# Redesigning a minibinder for Hsp20

The target is heat shock protein Hsp20 from Desulfofervidus auxilii.

Target sequence: MPIEIEKEIEKIHKQIKYLMDTFSQQMMSIPTFFEQRWIPNMDVVETEHELIVIIDAAGLNKKEFNITLEGDILSIFGFRKERFQATNRKYHQVEIHYGPFERKYRLPVSVRTDAISATYKNGFLEIKLPKKKVTISKIIETKE

Starting binder: QGPDARRLAEFIELYRAGATERTVREAEAWFRRVNARAKVKVAPVRFEDDNSPEFRLEQILRAGKLLLALNQ

Computed backbone of the complex, before any changes:
Amino acid sequence: MPIEIEKEIEKIHKQIKYLMDTFSQQMMSIPTFFEQRWIPNMDVVETEHELIVIIDAAGLNKKEFNITLEGDILSIFGFRKERFQATNRKYHQVEIHYGPFERKYRLPVSVRTDAISATYKNGFLEIKLPKKKVTISKIIETKE
Amino acid sequence: QGPDARRLAEFIELYRAGATERTVREAEAWFRRVNARAKVKVAPVRFEDDNSPEFRLEQILRAGKLLLALNQ
């Protein structure tokens, strides 16, 4: 394995470790207002054939978020970096959250883990998870 | 693990040499096999504004690196 490849893999490993360490510290010991985690808004829609997860996550870089599935828990996590990197600036209003983010969601149905697709467009992340069985979750209609 | 990490490194070299549709297909097949065996699955992301073989391969490799790191 060429030395450049080993360095690149180690760089990525360090980036992953940094995200995991930062995330652990924020969850375990740091006050919430000081460690404002960005929690993107999320919709989950079930159709006959699939679950569709839609996340409102504007401004993400192509390399700054990840999607994982462990058992029935879907996780979306990453880091949103502030775009302005100028010295000598004055903020008059600051409401946009930056920094690490995570959404975890326990899937309500069994899905095919080998067919997950994810697309990012116009600040929205759309995740499609085909169901293992074509079933609609039980709907209880109450008459009166 | 060792064999999966070696295969990933080979795809990284092919990416640097110029991605082709064949390389993308082979990397997708490799990724699917490794992902299927993993406890923690990873979903590669498509970006609708870039569907080149180079970008698709880059996303597969990024997902593969994460997959190996999370399942070590």

All structures and binding effects here are computed predictions, not measurements.

## The binder's helices and central strand

Round 1 makes the binder changes A5P and A69H, replacing helical alanines that have no stable target contact. Is the variant at least as good as the starting design?

Result: Yes, it is predicted to match it. Neither new residue engages the target, and binder K39 loses its salt bridge to target E70 at no evident cost. The starting sequence remains the working design.

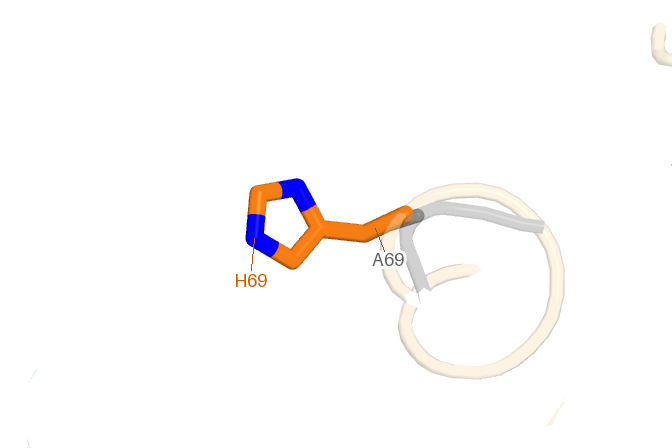
A69H, with no target residue near enough to draw; close-ups show old side chains in gray, new ones in orange and target residues in blue. Throughout, dashed lines are the polar contacts of just the one model drawn; the text counts only contacts that most of the models share.

Round 2 combines E13R and E48D. Binder E13 grazes target P2, while E48 rests against target T119 and forms a salt bridge with K121. Is this a better, worse or equivalent binder?

Result: A worse binder, by prediction. R13 makes no lasting contact. D48 gains a backbone hydrogen bond to target Y120 and still touches K121, but loses T119 and the salt bridge. Either aspartate's shorter reach or the charge reversal at position 13 could be responsible.

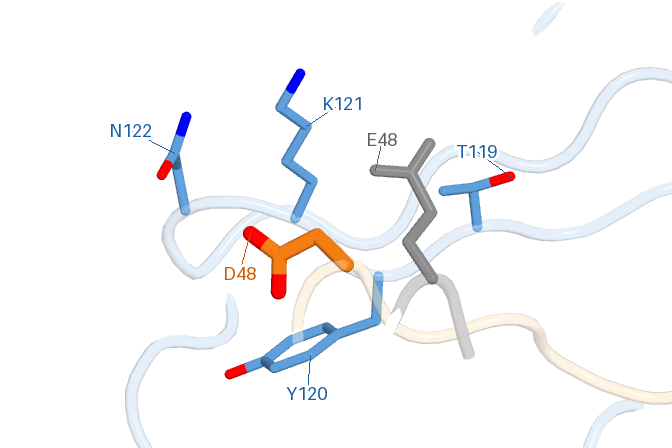
E48D beside target T119, Y120, K121 and N122.

Round 3 tries V42S, F47L and L66Y. Binder V42 brushes target I67 and T68, F47 nestles against target K62, F65 and Y120, and L66 meets target I16 and N66. Where does the variant land relative to the working design?

Result: Far below it in the predictions. S42 hydrogen-bonds to the target I67 backbone and Y66 adds target I12, but L47 loses target F65. Binder A43 also loses its backbone bond to target I67, and V45 leaves target T119. Disturbed strand pairing and reduced aromatic packing may both contribute.

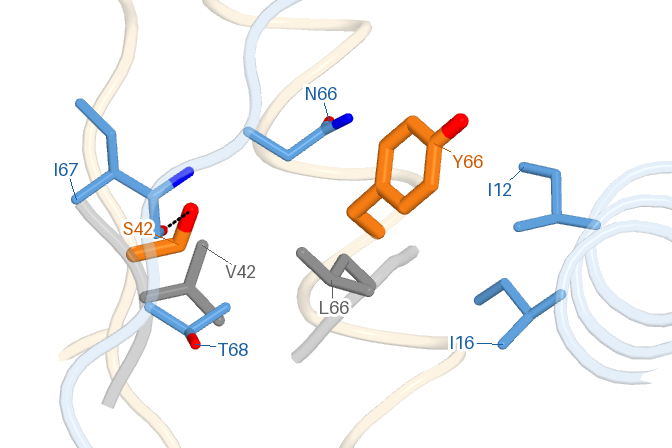
L66Y and V42S with target I12, I16, N66, I67 and T68.

Round 4 brings Q1S, A5R and R46K. Binder Q1 and A5 have no regular partners, while R46 pairs its backbone with target A118 and Y120. What is the consequence for binding?

Result: Enhanced predicted binding, so this becomes the working design. S1 stays free and K46 keeps the backbone bonds. R5 lies against target I9 and forms a salt bridge with E6, binder L8 and A9 reach target I5, and binder A69 meets target H13. Closer packing against the target's helix probably helps, though no change is tested alone.

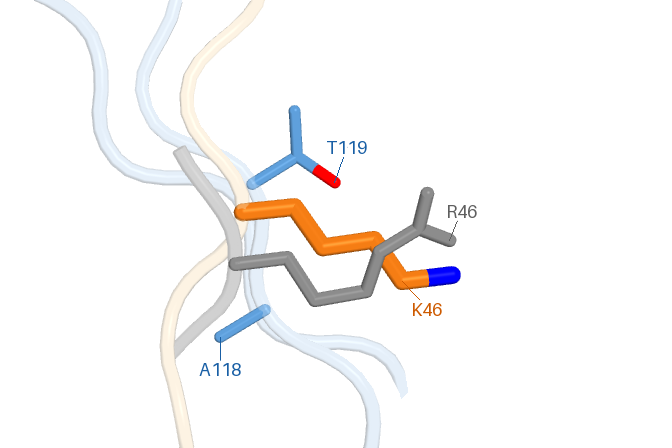
R46K next to target A118 and T119.

## Around target K62 and K63

Round 5 pairs D50N with E58M. Binder D50 skims target K62, and E58 forms a salt bridge with target K63. Is the variant likely to gain or lose affinity?

Result: It is predicted to lose a great deal. No reliable bound arrangement emerges, so the new contacts are unknown. Removing negative charge beside these target lysines is a plausible cause.

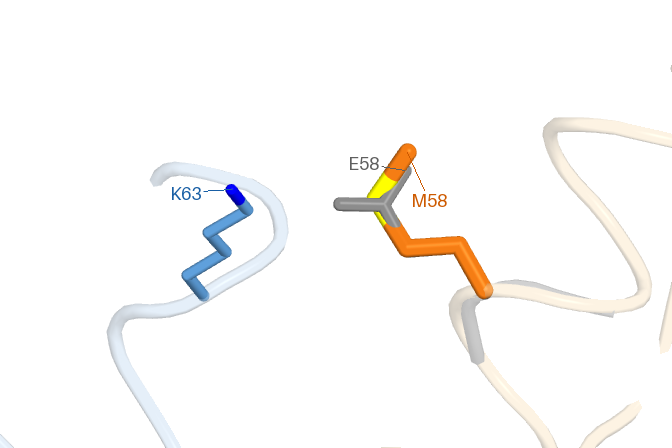
E58M overlaid on the earlier pose, near target K63.

Round 6 introduces V40Y, F47L and Q59W. Binder V40 sits against target T68 and E70, F47 against target K62, F65 and Y120, and Q59 only just reaches target K62. Does the variant at least equal the working design?

Result: No, it is predicted to fall far short. Its placement is too uncertain to read contacts from. F47L again accompanies a large loss, but the bulky new aromatics could also disrupt the fit.

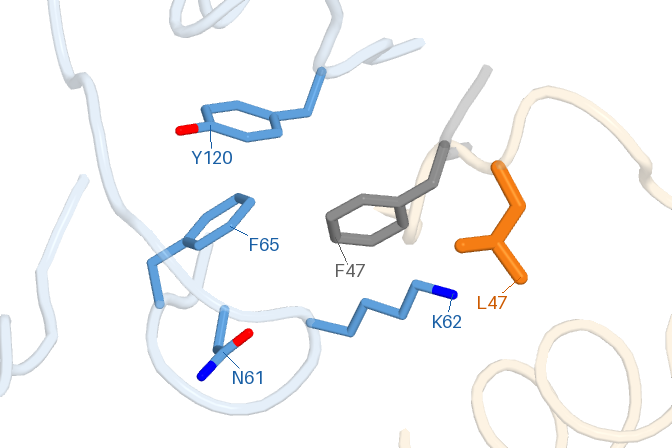
F47L overlaid on the earlier pose, with target N61, K62, F65 and Y120.

## The strand edge and the neighboring helices

Round 7 makes A43I and P44W. Binder A43 bonds to the backbone of target I67 and contacts I67 and I116, while P44 grazes target A118. Better, worse or equivalent?

Result: A better predicted binder, and both changes join the working design. I43 keeps alanine's contacts and adds target T68, while binder V45 gains target L125. W44 still only grazes target A118. Isoleucine suits strands and may fill this hydrophobic surface more fully, although W44 could contribute too.

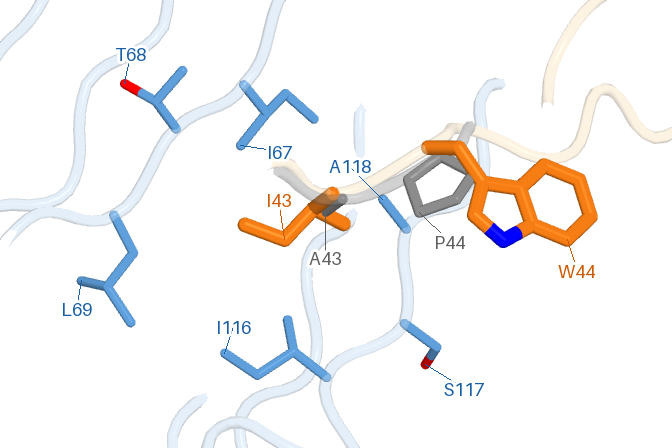
A43I and P44W along target I67, T68, L69, I116, S117 and A118.

Round 8 tests K39Y and L66V. Binder K39 forms a salt bridge with target E70, and L66 touches target I16 and N66. Where does this pair land?

Result: On par with the working design in predicted binding, and neither change is kept. Y39 trades the salt bridge for packing against target E70, V66 retains only target N66, and binder R62 loses its hydrogen bond to the target K63 backbone. The lost interactions appear dispensable here.

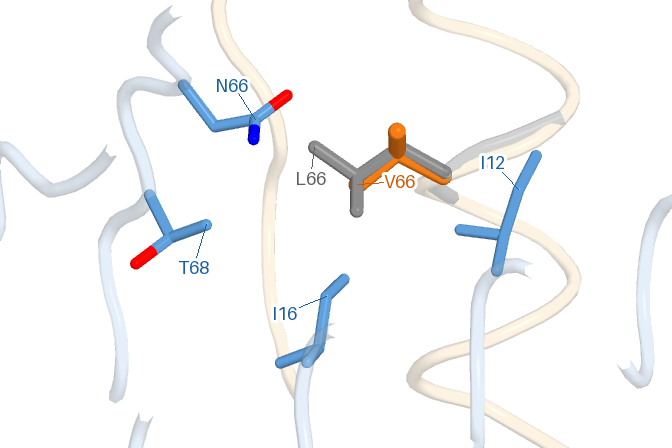
L66V facing target I12, I16, N66 and T68.

Round 9 combines R5L, V40P and A69E. Binder R5 now lies against target M1 and I9, V40 against target T68 and E70, and A69 against target I12 and H13. What happens to binding?

Result: Predicted binding is sharply reduced. The binder shifts, with L5 on target I16, P40 holding only target E70, and E69 brushing target M20. Binder L8, I43 and K65 lose target I5, T68 and E8, respectively. Proline may distort the approach to the strand while the other changes unsettle the helices.

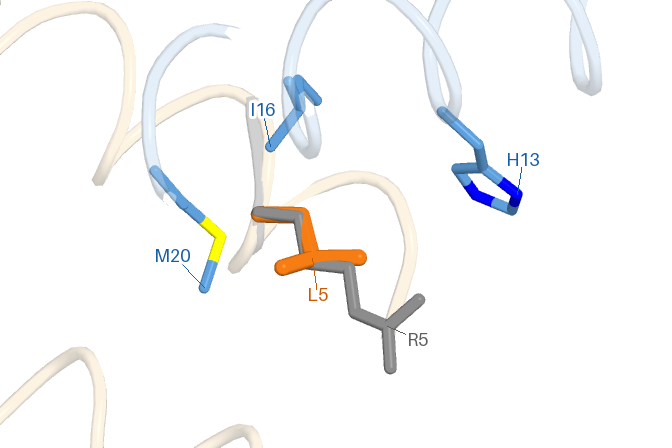
R5L with target H13, I16 and M20, the old binder overlaid on the new pose.

Round 10 tries L8W, F47Y and Q59E. Binder L8 touches target I5, F47 contacts target K62, F65 and Y120, and Q59 skims target K62 and K63. Is affinity likely to rise or fall?

Result: Probably neither; predicted affinity holds, and the working design stays. The pose shifts, W8 disengages and E59 only grazes target K63. Y47 preserves the ring's contacts and hydrogen-bonds to the target K63 backbone, while binder D50 gains a salt bridge to target K62. These gains may offset contacts lost along the target's helix.

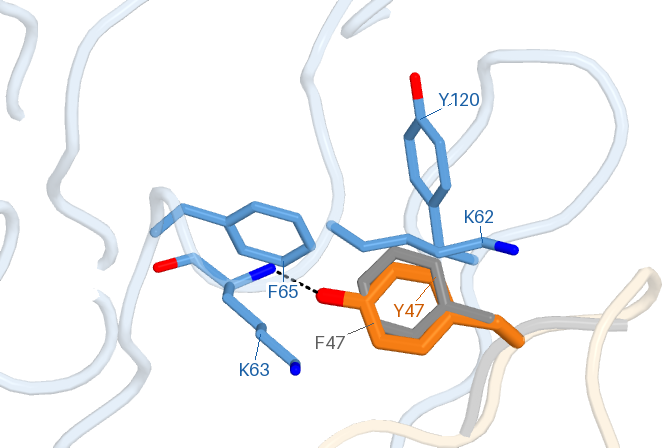
F47Y among target K62, K63, F65 and Y120, the old binder overlaid on the new pose.

Round 11 makes K39R, I43A and A69E. Binder K39 pairs with target E70, I43 covers target I67, T68 and I116, and A69 meets target I12 and H13. Does the variant measure up to the working design?

Result: Yes, it is predicted to match it, but does not replace it. R39 keeps the salt bridge, A43 keeps its backbone bond while losing target T68, and E69 disengages. Alanine's return is tolerated here, which cautions against crediting round 7 to isoleucine alone.

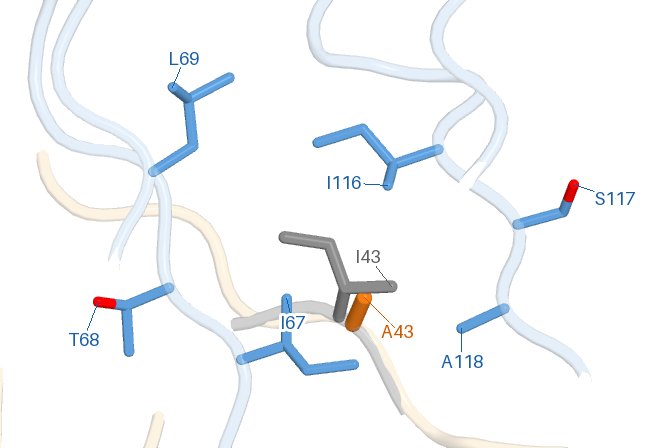
I43A beside target I67, T68, L69, I116, S117 and A118.

## The loops flanking the binder's strand

Round 12 introduces F47L, E48H and D50P. Binder F47 contacts target K62, F65 and Y120, and D50 brushes target K62. E48 touches target T119, forms a salt bridge with K121 and now bonds to the Y120 backbone. Is this binder better, worse or equivalent?

Result: Far worse, as modelled. L47 keeps only target K62, H48 merely leans on target K121, and P50 has no stable partner. Every variant containing F47L has fared badly, suggesting that the aromatic ring matters, though other changes always came with it.

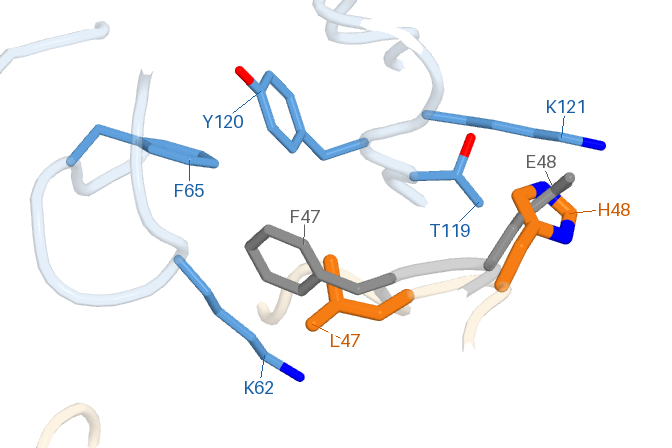
E48H and F47L with target K62, F65, T119, Y120 and K121.

Round 13 pairs T23S with V40T. Binder T23 has no consistent target contact, and V40 rests on target T68 and E70. Where does the variant stand against the working design?

Result: Level with it by prediction, so nothing is carried forward. S23 stays unengaged, while T40 touches target T68 and hydrogen-bonds to E70. Threonine has valine's branched shape, and its hydroxyl plausibly suits these polar neighbors.

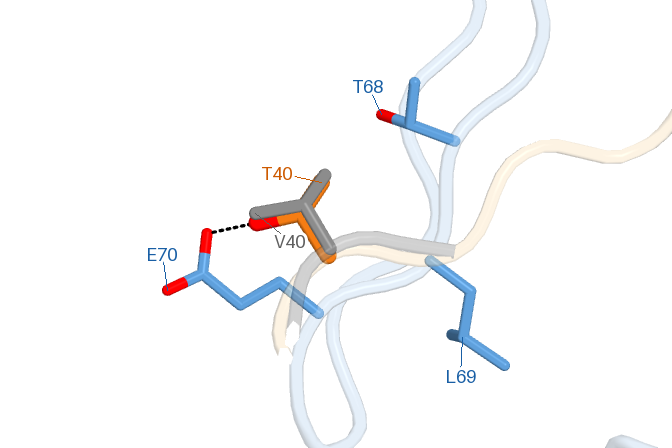
V40T next to target T68, L69 and E70.

Round 14 tests G2I and E48D. Binder G2 grazes target M1, and E48 engages target T119, Y120 and K121. What does this do to binding?

Result: Predicted binding is essentially unaltered, and the working design stands. I2 has no steady partner. D48 keeps the backbone bond to target Y120 and touches K121 without a salt bridge. That bridge therefore seems optional, and the loss in round 2 may reflect E13R or the earlier background.

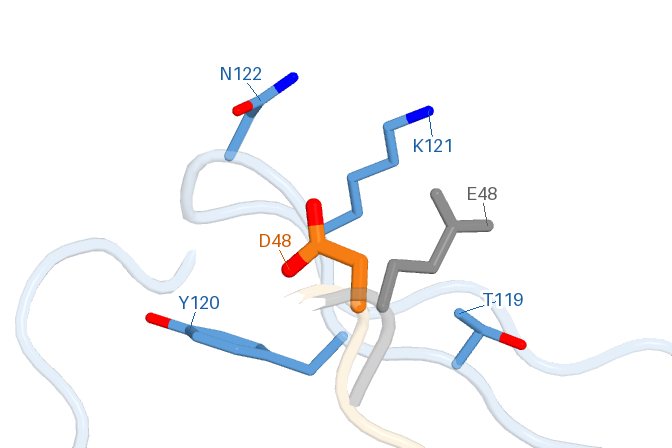
E48D with target T119, Y120, K121 and N122.

## The helical face and the loop beside target K121

Round 15 brings R16Q and K65F. Binder R16 skims target E4, while K65 forms a salt bridge with target E8 and touches target I12. Should we expect affinity to be gained or lost?

Result: Likely neither; computed affinity holds, and the changes are not kept. The binder shifts, putting F65 against target L19 and F23, and Q16 lightly against target Y18. This new hydrophobic packing may compensate for contacts lost by binder R5, L8 and V40.

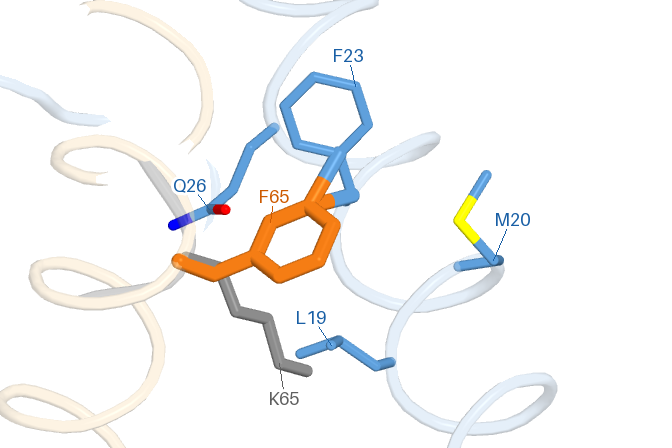
K65F with target L19, M20, F23 and Q26, the old binder overlaid on the new pose.

Round 16 combines A9L, E48R and L68E. Binder A9 lies against target P2 and I5, E48 engages target T119, Y120 and K121, and L68 touches target I9. Does this clear the bar set by the working design?

Result: No, the prediction falls far short. L9 and E68 disengage, and binder R5, L8 and A69 also lose helical contacts. R48 still touches target T119 and K121, without the salt bridge or the Y120 backbone bond. Added bulk and charge may spoil the helical fit, compounding the loop's losses.

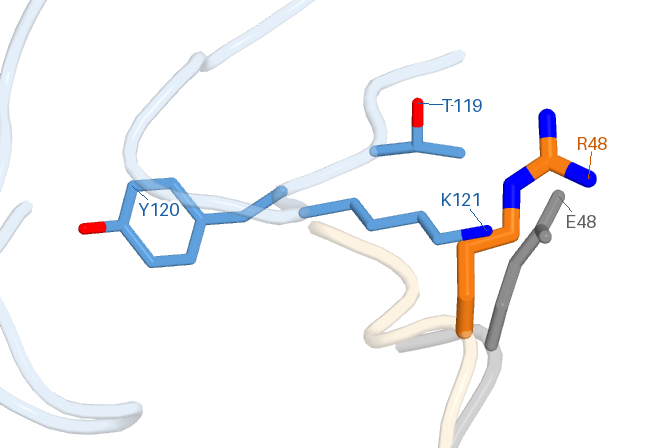
E48R near target T119, Y120 and K121, the old binder overlaid on the new pose.

Round 17 tries R6H and E48Y. Binder R6 rests on target M1, and E48 engages target T119, Y120 and K121. Better, worse or equivalent?

Result: A worse predicted binder. H6 keeps target M1, and Y48 lies against target T119 and K121 but loses the salt bridge and backbone bond. Since aspartate was tolerated in round 14, the backbone bond may be the more important loss.

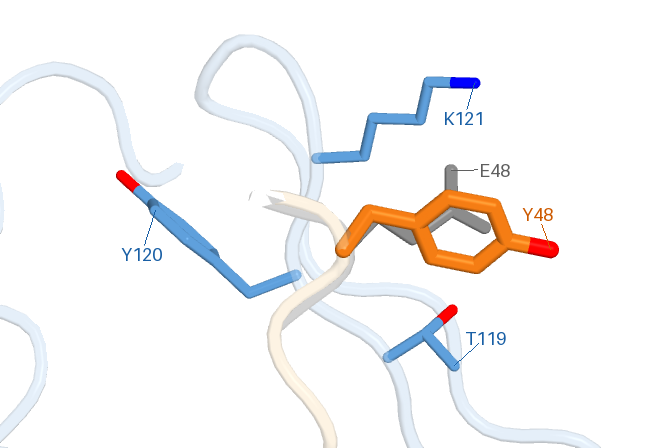
E48Y beside target T119, Y120 and K121.

Round 18 makes E58D, L66V and Q72N. Binder E58 pairs with target K63, L66 contacts target I16 and N66, and Q72 touches target H13. Where does this variant land?

Result: On par in predicted binding, leaving the working design in place. D58 and N72 only graze their partners, and V66 keeps just target N66. Losing the salt bridge at position 58 is tolerated here, so round 5 may reflect lost negative charge or an effect of D50N.

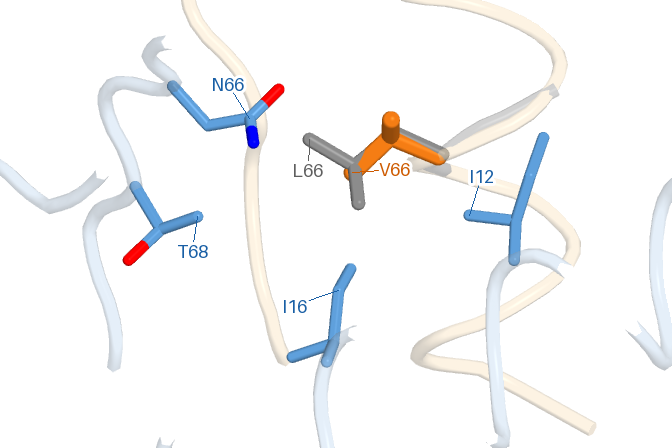
L66V with target I12, I16, N66 and T68.

## What Hsp20 wants from a binder

The best design comes from round 7. It carries Q1S, A5R, A43I, P44W and R46K, has a confidently modelled interface, and is predicted to bind far better than the start.

Final binder: SGPDRRRLAEFIELYRAGATERTVREAEAWFRRVNARAKVKVIWVKFEDDNSPEFRLEQILRAGKLLLALNQ

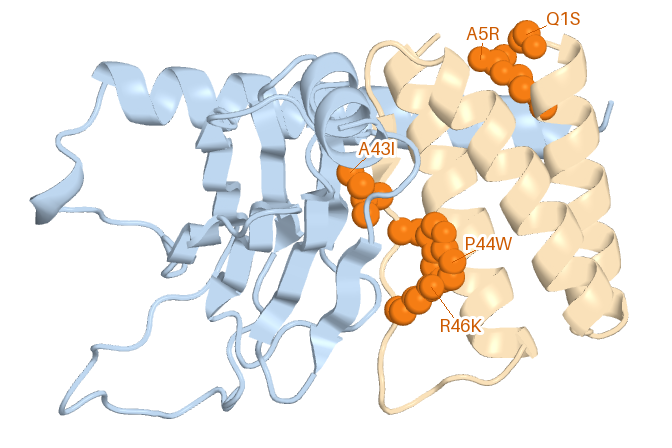
The final complex, with the target pale blue, the binder pale orange and side chains that differ from the start as orange spheres.

The predictions favor an extended binder segment whose backbone at positions 41, 43, 46 and 48 pairs with target L69, I67, A118 and Y120. Hydrophobic side chains at binder 43 and 45 accompany that pairing, and valine or threonine fits at 40. Position 47 appears to need an aromatic ring, phenylalanine or tyrosine, against target F65 and Y120. Position 48 favors glutamate, with aspartate sometimes tolerated.

They also favor acidic residues near target K62 and K63, and packing against the target's helix, supplied in the best design by binder R5, L8, A9, L68 and A69. Binder positions 39, 65 and 66 are more forgiving.

The changes to avoid, all inferred from combinations, are leucine at 47, basic or aromatic residues at 48, proline or tyrosine at 40, bulk at 9 together with charge at 68, and neutralizing 50 and 58 at once.